The target is a bacterial MaoC-like domain-containing protein.

Target sequence: MSNGNVVAGTKIPCRVNRTLDVGDFSLLHSLTWFNMGVHSDSEYAKGTWFKERSLAAPIIFVIADGLVHHADTVSELLGKDGYSIYAYVGVDNVKITTPVLFGDTLRADAEVVDFRSTKNPKMNLLIYNNKTYNQRDDLVIEYTSTMLCLKND

Starting binder sequence: GEAEEDLEEEFKDSKSLLKALSDFADEFREDIRNAKDEDERRRLREDFRYSFNDNAMFFIAFDEDTVLALRDFMDDVLREAR

All structures and mutational effects described here come from computation, and none has been measured.

## Mutant 1: L21R/I60L/D63G

In the starting binder, our first incumbent, Leu21 rests on target Trp49, Ile60 lies against target Ala57 and Pro58, and Asp63 forms a salt bridge with target Lys95. L21R/I60L/D63G leaves the predicted hold on the target looser, and the incumbent stays. No reliable bound arrangement emerges. A charge beside Trp49 and the lost salt bridge are both plausible causes.

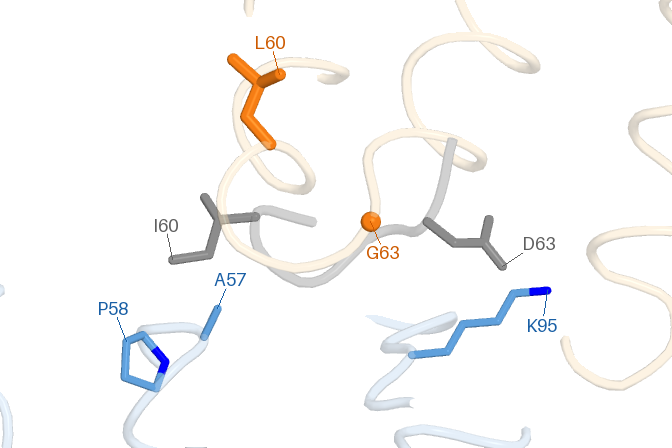
I60L and D63G near target Ala57, Pro58 and Lys95, with old side chains gray, new ones orange and target residues blue. Here and below, any dashes link polar atoms that lie close in one sampled model; only those that persist from model to model count as bonds in the text.

## Mutant 2: A20E/F59L/L70M

All three binder positions meet target Trp49, Leu70 only faintly. Ala20 also touches target Phe50, and Phe59 target Pro99. A20E/F59L/L70M is predicted to disfavor binding strongly and is discarded. The mutant cannot be placed with confidence. Glutamate may suit the aromatic surface poorly, though its effect is not isolated.

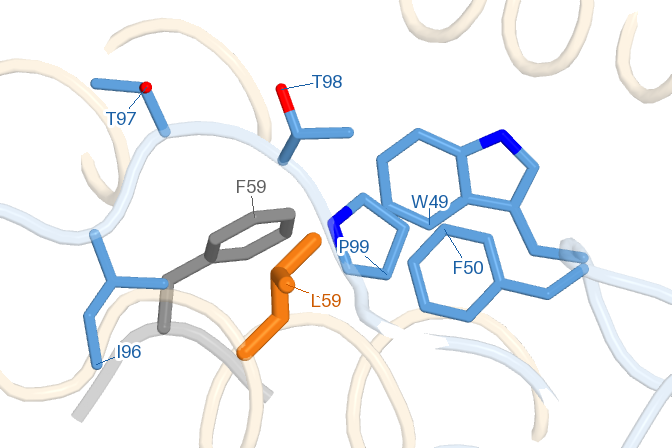
F59L among target Trp49, Phe50 and Ile96 through Pro99.

## Mutant 3: A61P

Ala61, in a binder loop, touches target Ile96. Should A61P be adopted, the target is expected to be held about equally tightly, so alanine stays. Proline reaches target Lys95 as well as Ile96, but binder Phe62 leaves Ile96 and binder Ser14 loses its hydrogen bond to the target Thr97 backbone. Gain and losses may cancel.

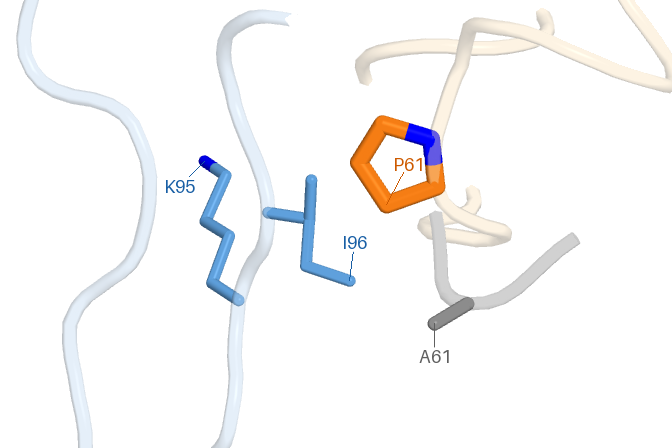
A61P beside target Lys95 and Ile96, with the old binder superimposed on the new pose.

## Mutant 4: D54L/F58S/A61L

Binder Asp54 hydrogen-bonds to target Tyr44, while Phe58 and Ala61 touch target Val38 and Ile96, respectively. The prediction marks D54L/F58S/A61L as probably neutral, and it is not kept. Leu54 finds no lasting partner and binder Ala20 leaves target Trp49, but Ser58 and Leu61 preserve their predecessors' contacts. Apparently neither the Tyr44 bond nor the ring at 58 is essential.

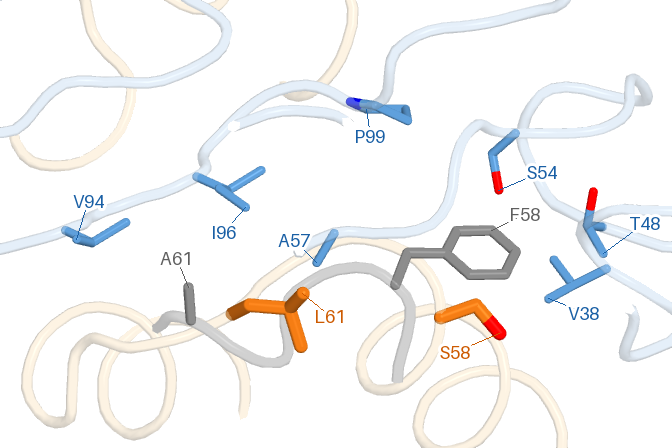
A61L and F58S with target residues including Val38 and Ile96.

## Mutant 5: L17K/F24I/N55D/L70T

Binder Leu17 lies against target Trp49 and Phe50, Phe24 meets Trp49, and Leu70 grazes it. Binder Asn55 touches target Thr48 and Trp49 and hydrogen-bonds to the latter's backbone. Carrying L17K/F24I/N55D/L70T, the binder is predicted to be far weaker than the incumbent, which remains. No dependable complex results, perhaps because two new charges must shed water to approach Trp49.

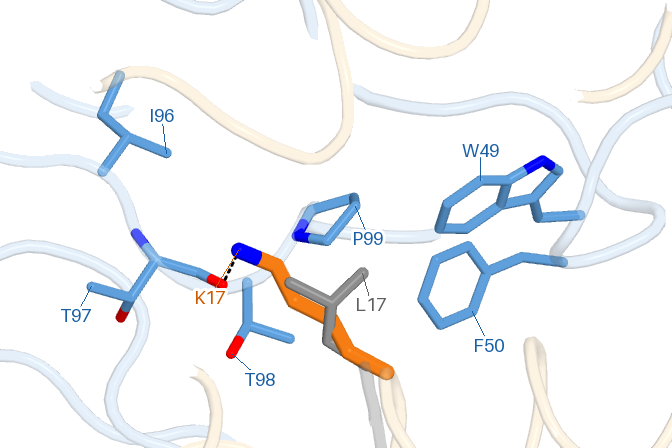
L17K near target Trp49, Phe50 and Ile96 through Pro99.

## Mutant 6: S51I/N55Q/F58A

On binder helix 3, Ser51 has no steady partner, Asn55 engages target Thr48 and Trp49, and Phe58 touches target Val38. What S51I/N55Q/F58A produces is tighter predicted binding, and it becomes the incumbent.

Ile51 now lies against target Tyr44 and Thr48. Gln55 retains both the packing and the backbone hydrogen bond, and Ala58 still reaches Val38. Binder Phe24, Tyr50 and Phe62 gain contacts with target Thr48, Tyr44 and Val94, respectively. The larger, nonpolar isoleucine plausibly covers unused surface, but the credit belongs to the set.

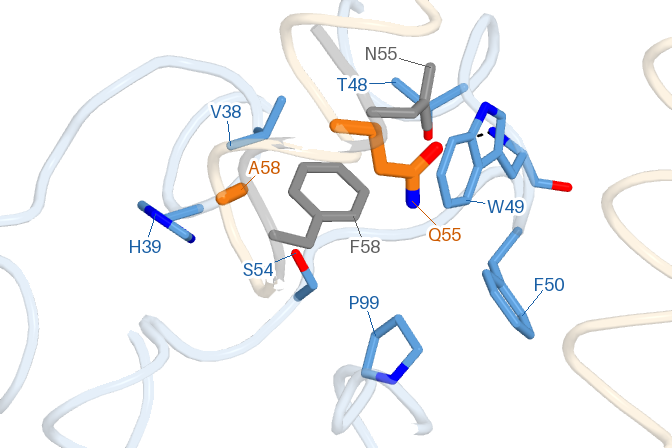
N55Q and F58A with target residues including Val38, Thr48 and Trp49.

## Mutant 7: F11R/F24L/Y50Q/A61V

Binder Phe11 touches target Thr97, Phe24 target Thr48 and Trp49, Tyr50 target Tyr44, and Ala61 target Ile96. F11R/F24L/Y50Q/A61V leaves the computed hold much looser than the incumbent's and is dropped. Its contacts are uncertain, but removing three aromatic rings together probably sacrifices too much packing.

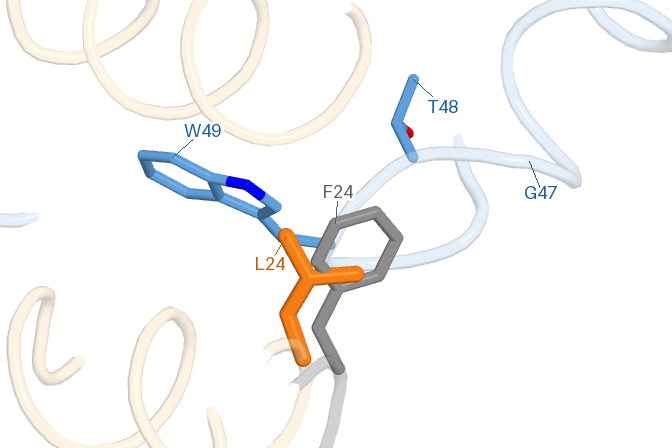
F24L beside target Gly47, Thr48 and Trp49, with the mutant superimposed on the earlier pose.

## Mutant 8: F24Y/D54E/F59N/F62G

Binder Phe24 rests on target Thr48 and Trp49, and Asp54 bonds to target Tyr44. Binder Phe59 spans target Trp49, Ile96, Thr98 and Pro99, while Phe62 touches target Val94. F24Y/D54E/F59N/F62G is predicted to favor binding, and all four mutations are carried forward.

Tyr24 keeps the ring contacts and adds a hydrogen bond to the target Gly47 backbone. The longer Glu54 keeps its bond and lies along target Val38 and Tyr44. Asn59 still touches Pro99 and bonds to target Ser54, whereas Gly62 only brushes the target. Elsewhere, binder Ile60 gains target Trp49 and Thr97, and binder Ala61 pairs backbone to backbone with Ile96, although binder Ala20, Tyr50 and Ala58 lose some packing. New hydrogen bonds and repacking seem to outweigh the two lost rings.

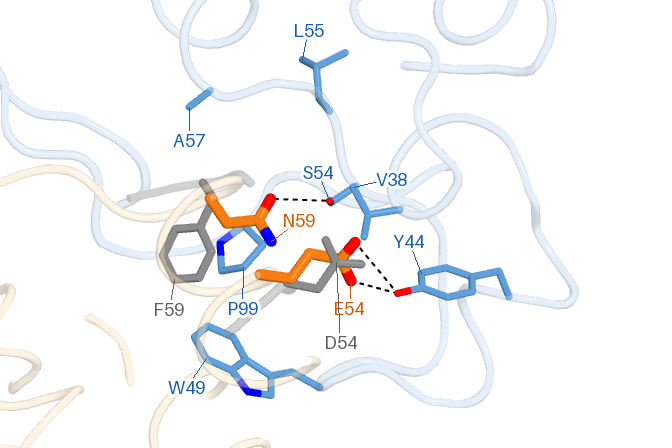
F59N and D54E with target residues including Val38, Tyr44, Ser54 and Pro99.

## Mutant 9: S14Y

Binder Ser14, in the loop before helix 2, hydrogen-bonds to target Thr97 and Thr98 and to the backbone of target Thr97 and Leu139. Should S14Y be adopted, the target is expected to be held far more weakly, so serine stays. No convincing placement is found. Tyrosine is probably too bulky here, with its hydroxyl too distant to rebuild the network.

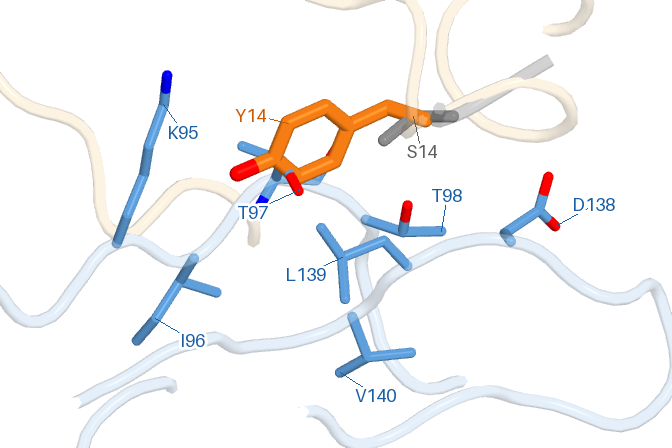
S14Y near target Thr97, Thr98 and Leu139, with the mutant overlaid on the earlier pose.

## Mutant 10: F52S

Phe52, on binder helix 3, presses against target Trp49. The prediction marks F52S as probably a much worse binder, and it is set aside. The model settles on no clear complex. Small, polar serine presumably cannot replace the ring against tryptophan, and it may also weaken the binder's own core.

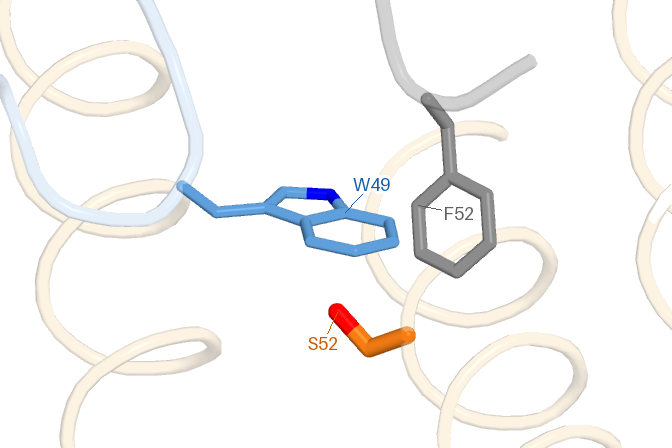
F52S beside target Trp49, with the mutant overlaid on the earlier pose.

## Mutant 11: A56K

One helical turn along, binder Ala56 also touches target Trp49. Carrying A56K, the binder is predicted to be little different from the incumbent, which is retained. Lys56 merely grazes Trp49, binder Leu70 loses that contact, and binder Glu54 leaves target Val38. These losses do not explain the neutral result, though flexible lysine may turn its charge toward water.

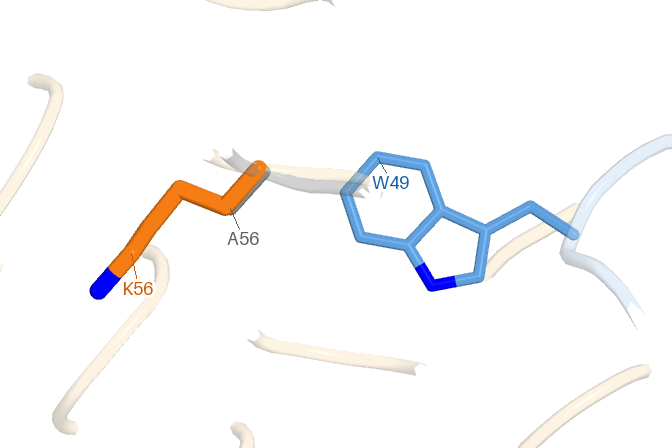
A56K next to target Trp49.

## Mutant 12: S14N/K15R/Y24V/F52Y

Binder Ser14 bonds to target Thr97, Thr98 and Leu139, and the Lys15 backbone to target Asp138. Binder Tyr24 engages target Gly47 through Trp49, and Phe52 also meets Trp49. What S14N/K15R/Y24V/F52Y produces is far weaker predicted binding, so the incumbent stands. The new contacts cannot be trusted. Positions 14 and 52 are each sensitive when mutated alone, but losing the ring at 24 could matter as much.

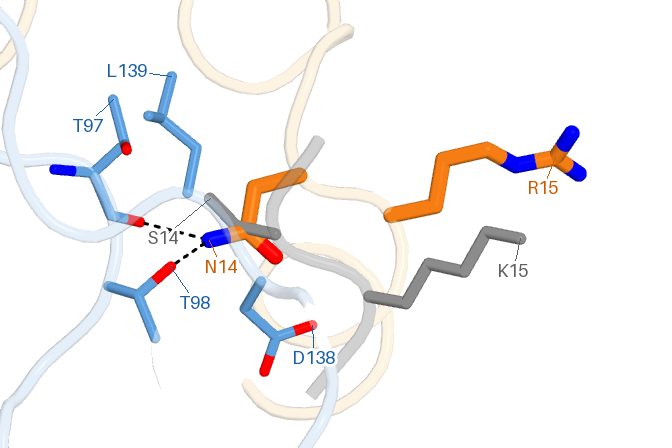
S14N and K15R with target Thr97, Thr98, Asp138 and Leu139.

## Mutant 13: Y50R/I60F/D63Q

In the incumbent, Tyr50 just brushes target Tyr44, Ile60 touches target Trp49 and Thr97, and Asp63 no longer has a steady partner. Y50R/I60F/D63Q leaves the predicted hold tighter and becomes the incumbent.

Phe60 extends across target Trp49, Ile96, Thr97 and Pro99. Gln63 lies against target Lys95 and Ile96 and bonds to the Ile96 backbone, while Arg50 makes no lasting contact. Binder Ser14, Asn59 and Ala61 give up hydrogen bonds to target Thr97, Ser54 and Ile96, respectively. The broad ring and the new amide bond partner likely more than compensate.

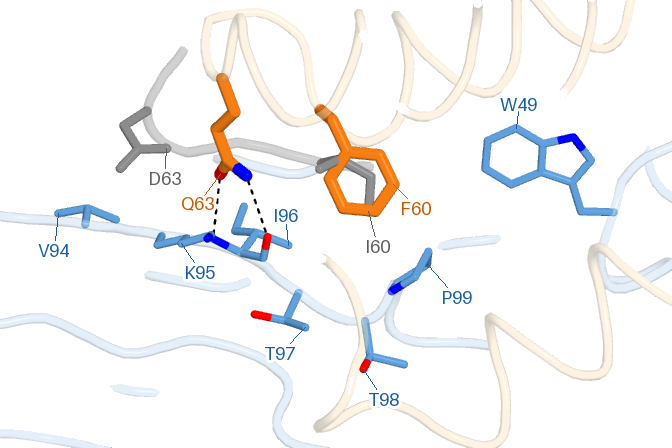
I60F and D63Q with target Trp49 and Val94 through Pro99.

## Mutant 14: F11Q/S16F/F60L/L70K

Binder Phe11 touches target Thr97, and Ser16 hydrogen-bonds to target Arg136 and Asp138. Binder Phe60 bridges target Trp49 and the segment around Thr97, and Leu70 also meets Trp49. F11Q/S16F/F60L/L70K is computed to disfavor binding greatly and is not kept. No reliable pose is available, but the likely costs are the lost serine hydroxyl and reduced nonpolar packing.

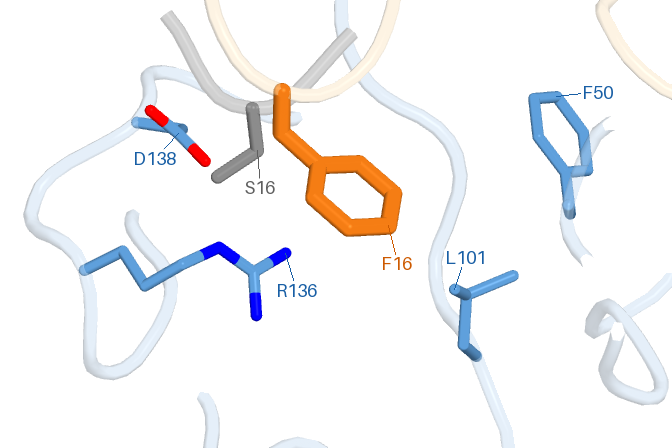
S16F among target Phe50, Leu101, Arg136 and Asp138.

## Mutant 15: T66S

Thr66, on binder helix 4, lies at the fringe of target Lys95. Should T66S be adopted, the target is expected to be held more tightly, and so it joins the incumbent. Ser66 touches Lys95 just as faintly, leaving the gain unexplained by contacts.

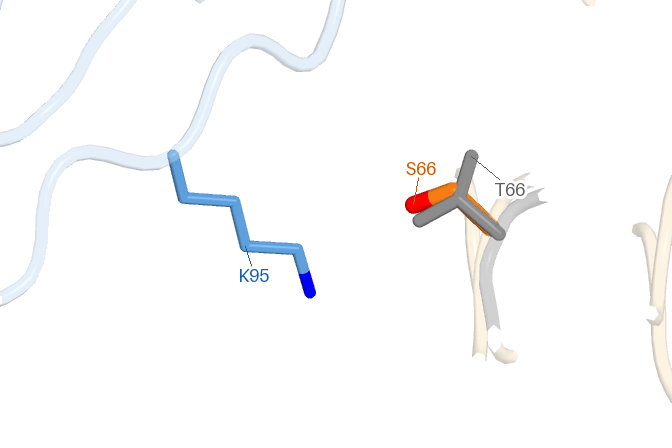
T66S near target Lys95.

## Mutant 16: L68R

Leu68, also on binder helix 4, has no persistent target contact. The prediction marks L68R as probably neutral, and leucine stays. Arginine finds no partner either, consistent with a position outside the interface.

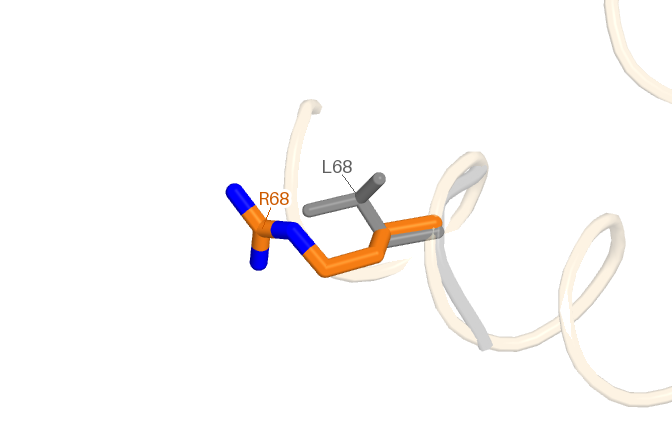
L68R, with no target residue close enough to be drawn.

## What the predictions favor

The best design is mutant 15, which carries F24Y/Y50R/S51I/D54E/N55Q/F58A/F59N/I60F/F62G/D63Q/T66S. Its interface is modelled with confidence, and it is predicted to bind far better than the start.

Final binder sequence: GEAEEDLEEEFKDSKSLLKALSDYADEFREDIRNAKDEDERRRLREDFRRIFNEQAMANFAGQEDSVLALRDFMDDVLREAR

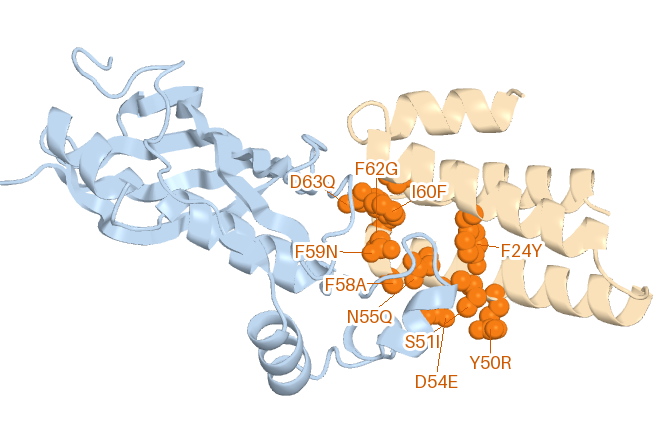
The final complex, with the target pale blue, the binder pale orange and side chains that differ from the start as orange spheres.

The predictions favor a largely nonpolar enclosure for target Trp49, built from binder Leu17, Leu21, Tyr24, Phe52, Gln55, Phe60 and Leu70. They also favor small hydrogen-bonding residues at binder positions 14 and 16, facing target Thr98, Arg136 and Asp138, while the neighboring binder backbone bonds to target Asp138 and Leu139. Single mutations support Ser14 and Phe52 directly, whereas the other preferences rest on contacts and grouped changes.

Around this center, the favored binder places nonpolar Ile51 and Phe11 against target Thr48 and Thr97, respectively. Its Tyr24, Glu54 and Gln63 combine packing with hydrogen bonds, the latter to target Gly47, Tyr44 and Ile96, and its acidic Glu10 and Glu27 pair with target Lys95 and Lys51. Binder positions 56, 58, 61 and 68 appear more tolerant. The changes to avoid are bulk at binder position 14, a small polar residue at 52 and, less certainly, charges at 17, 20 or 21 or loss of the rings at 11 and 24.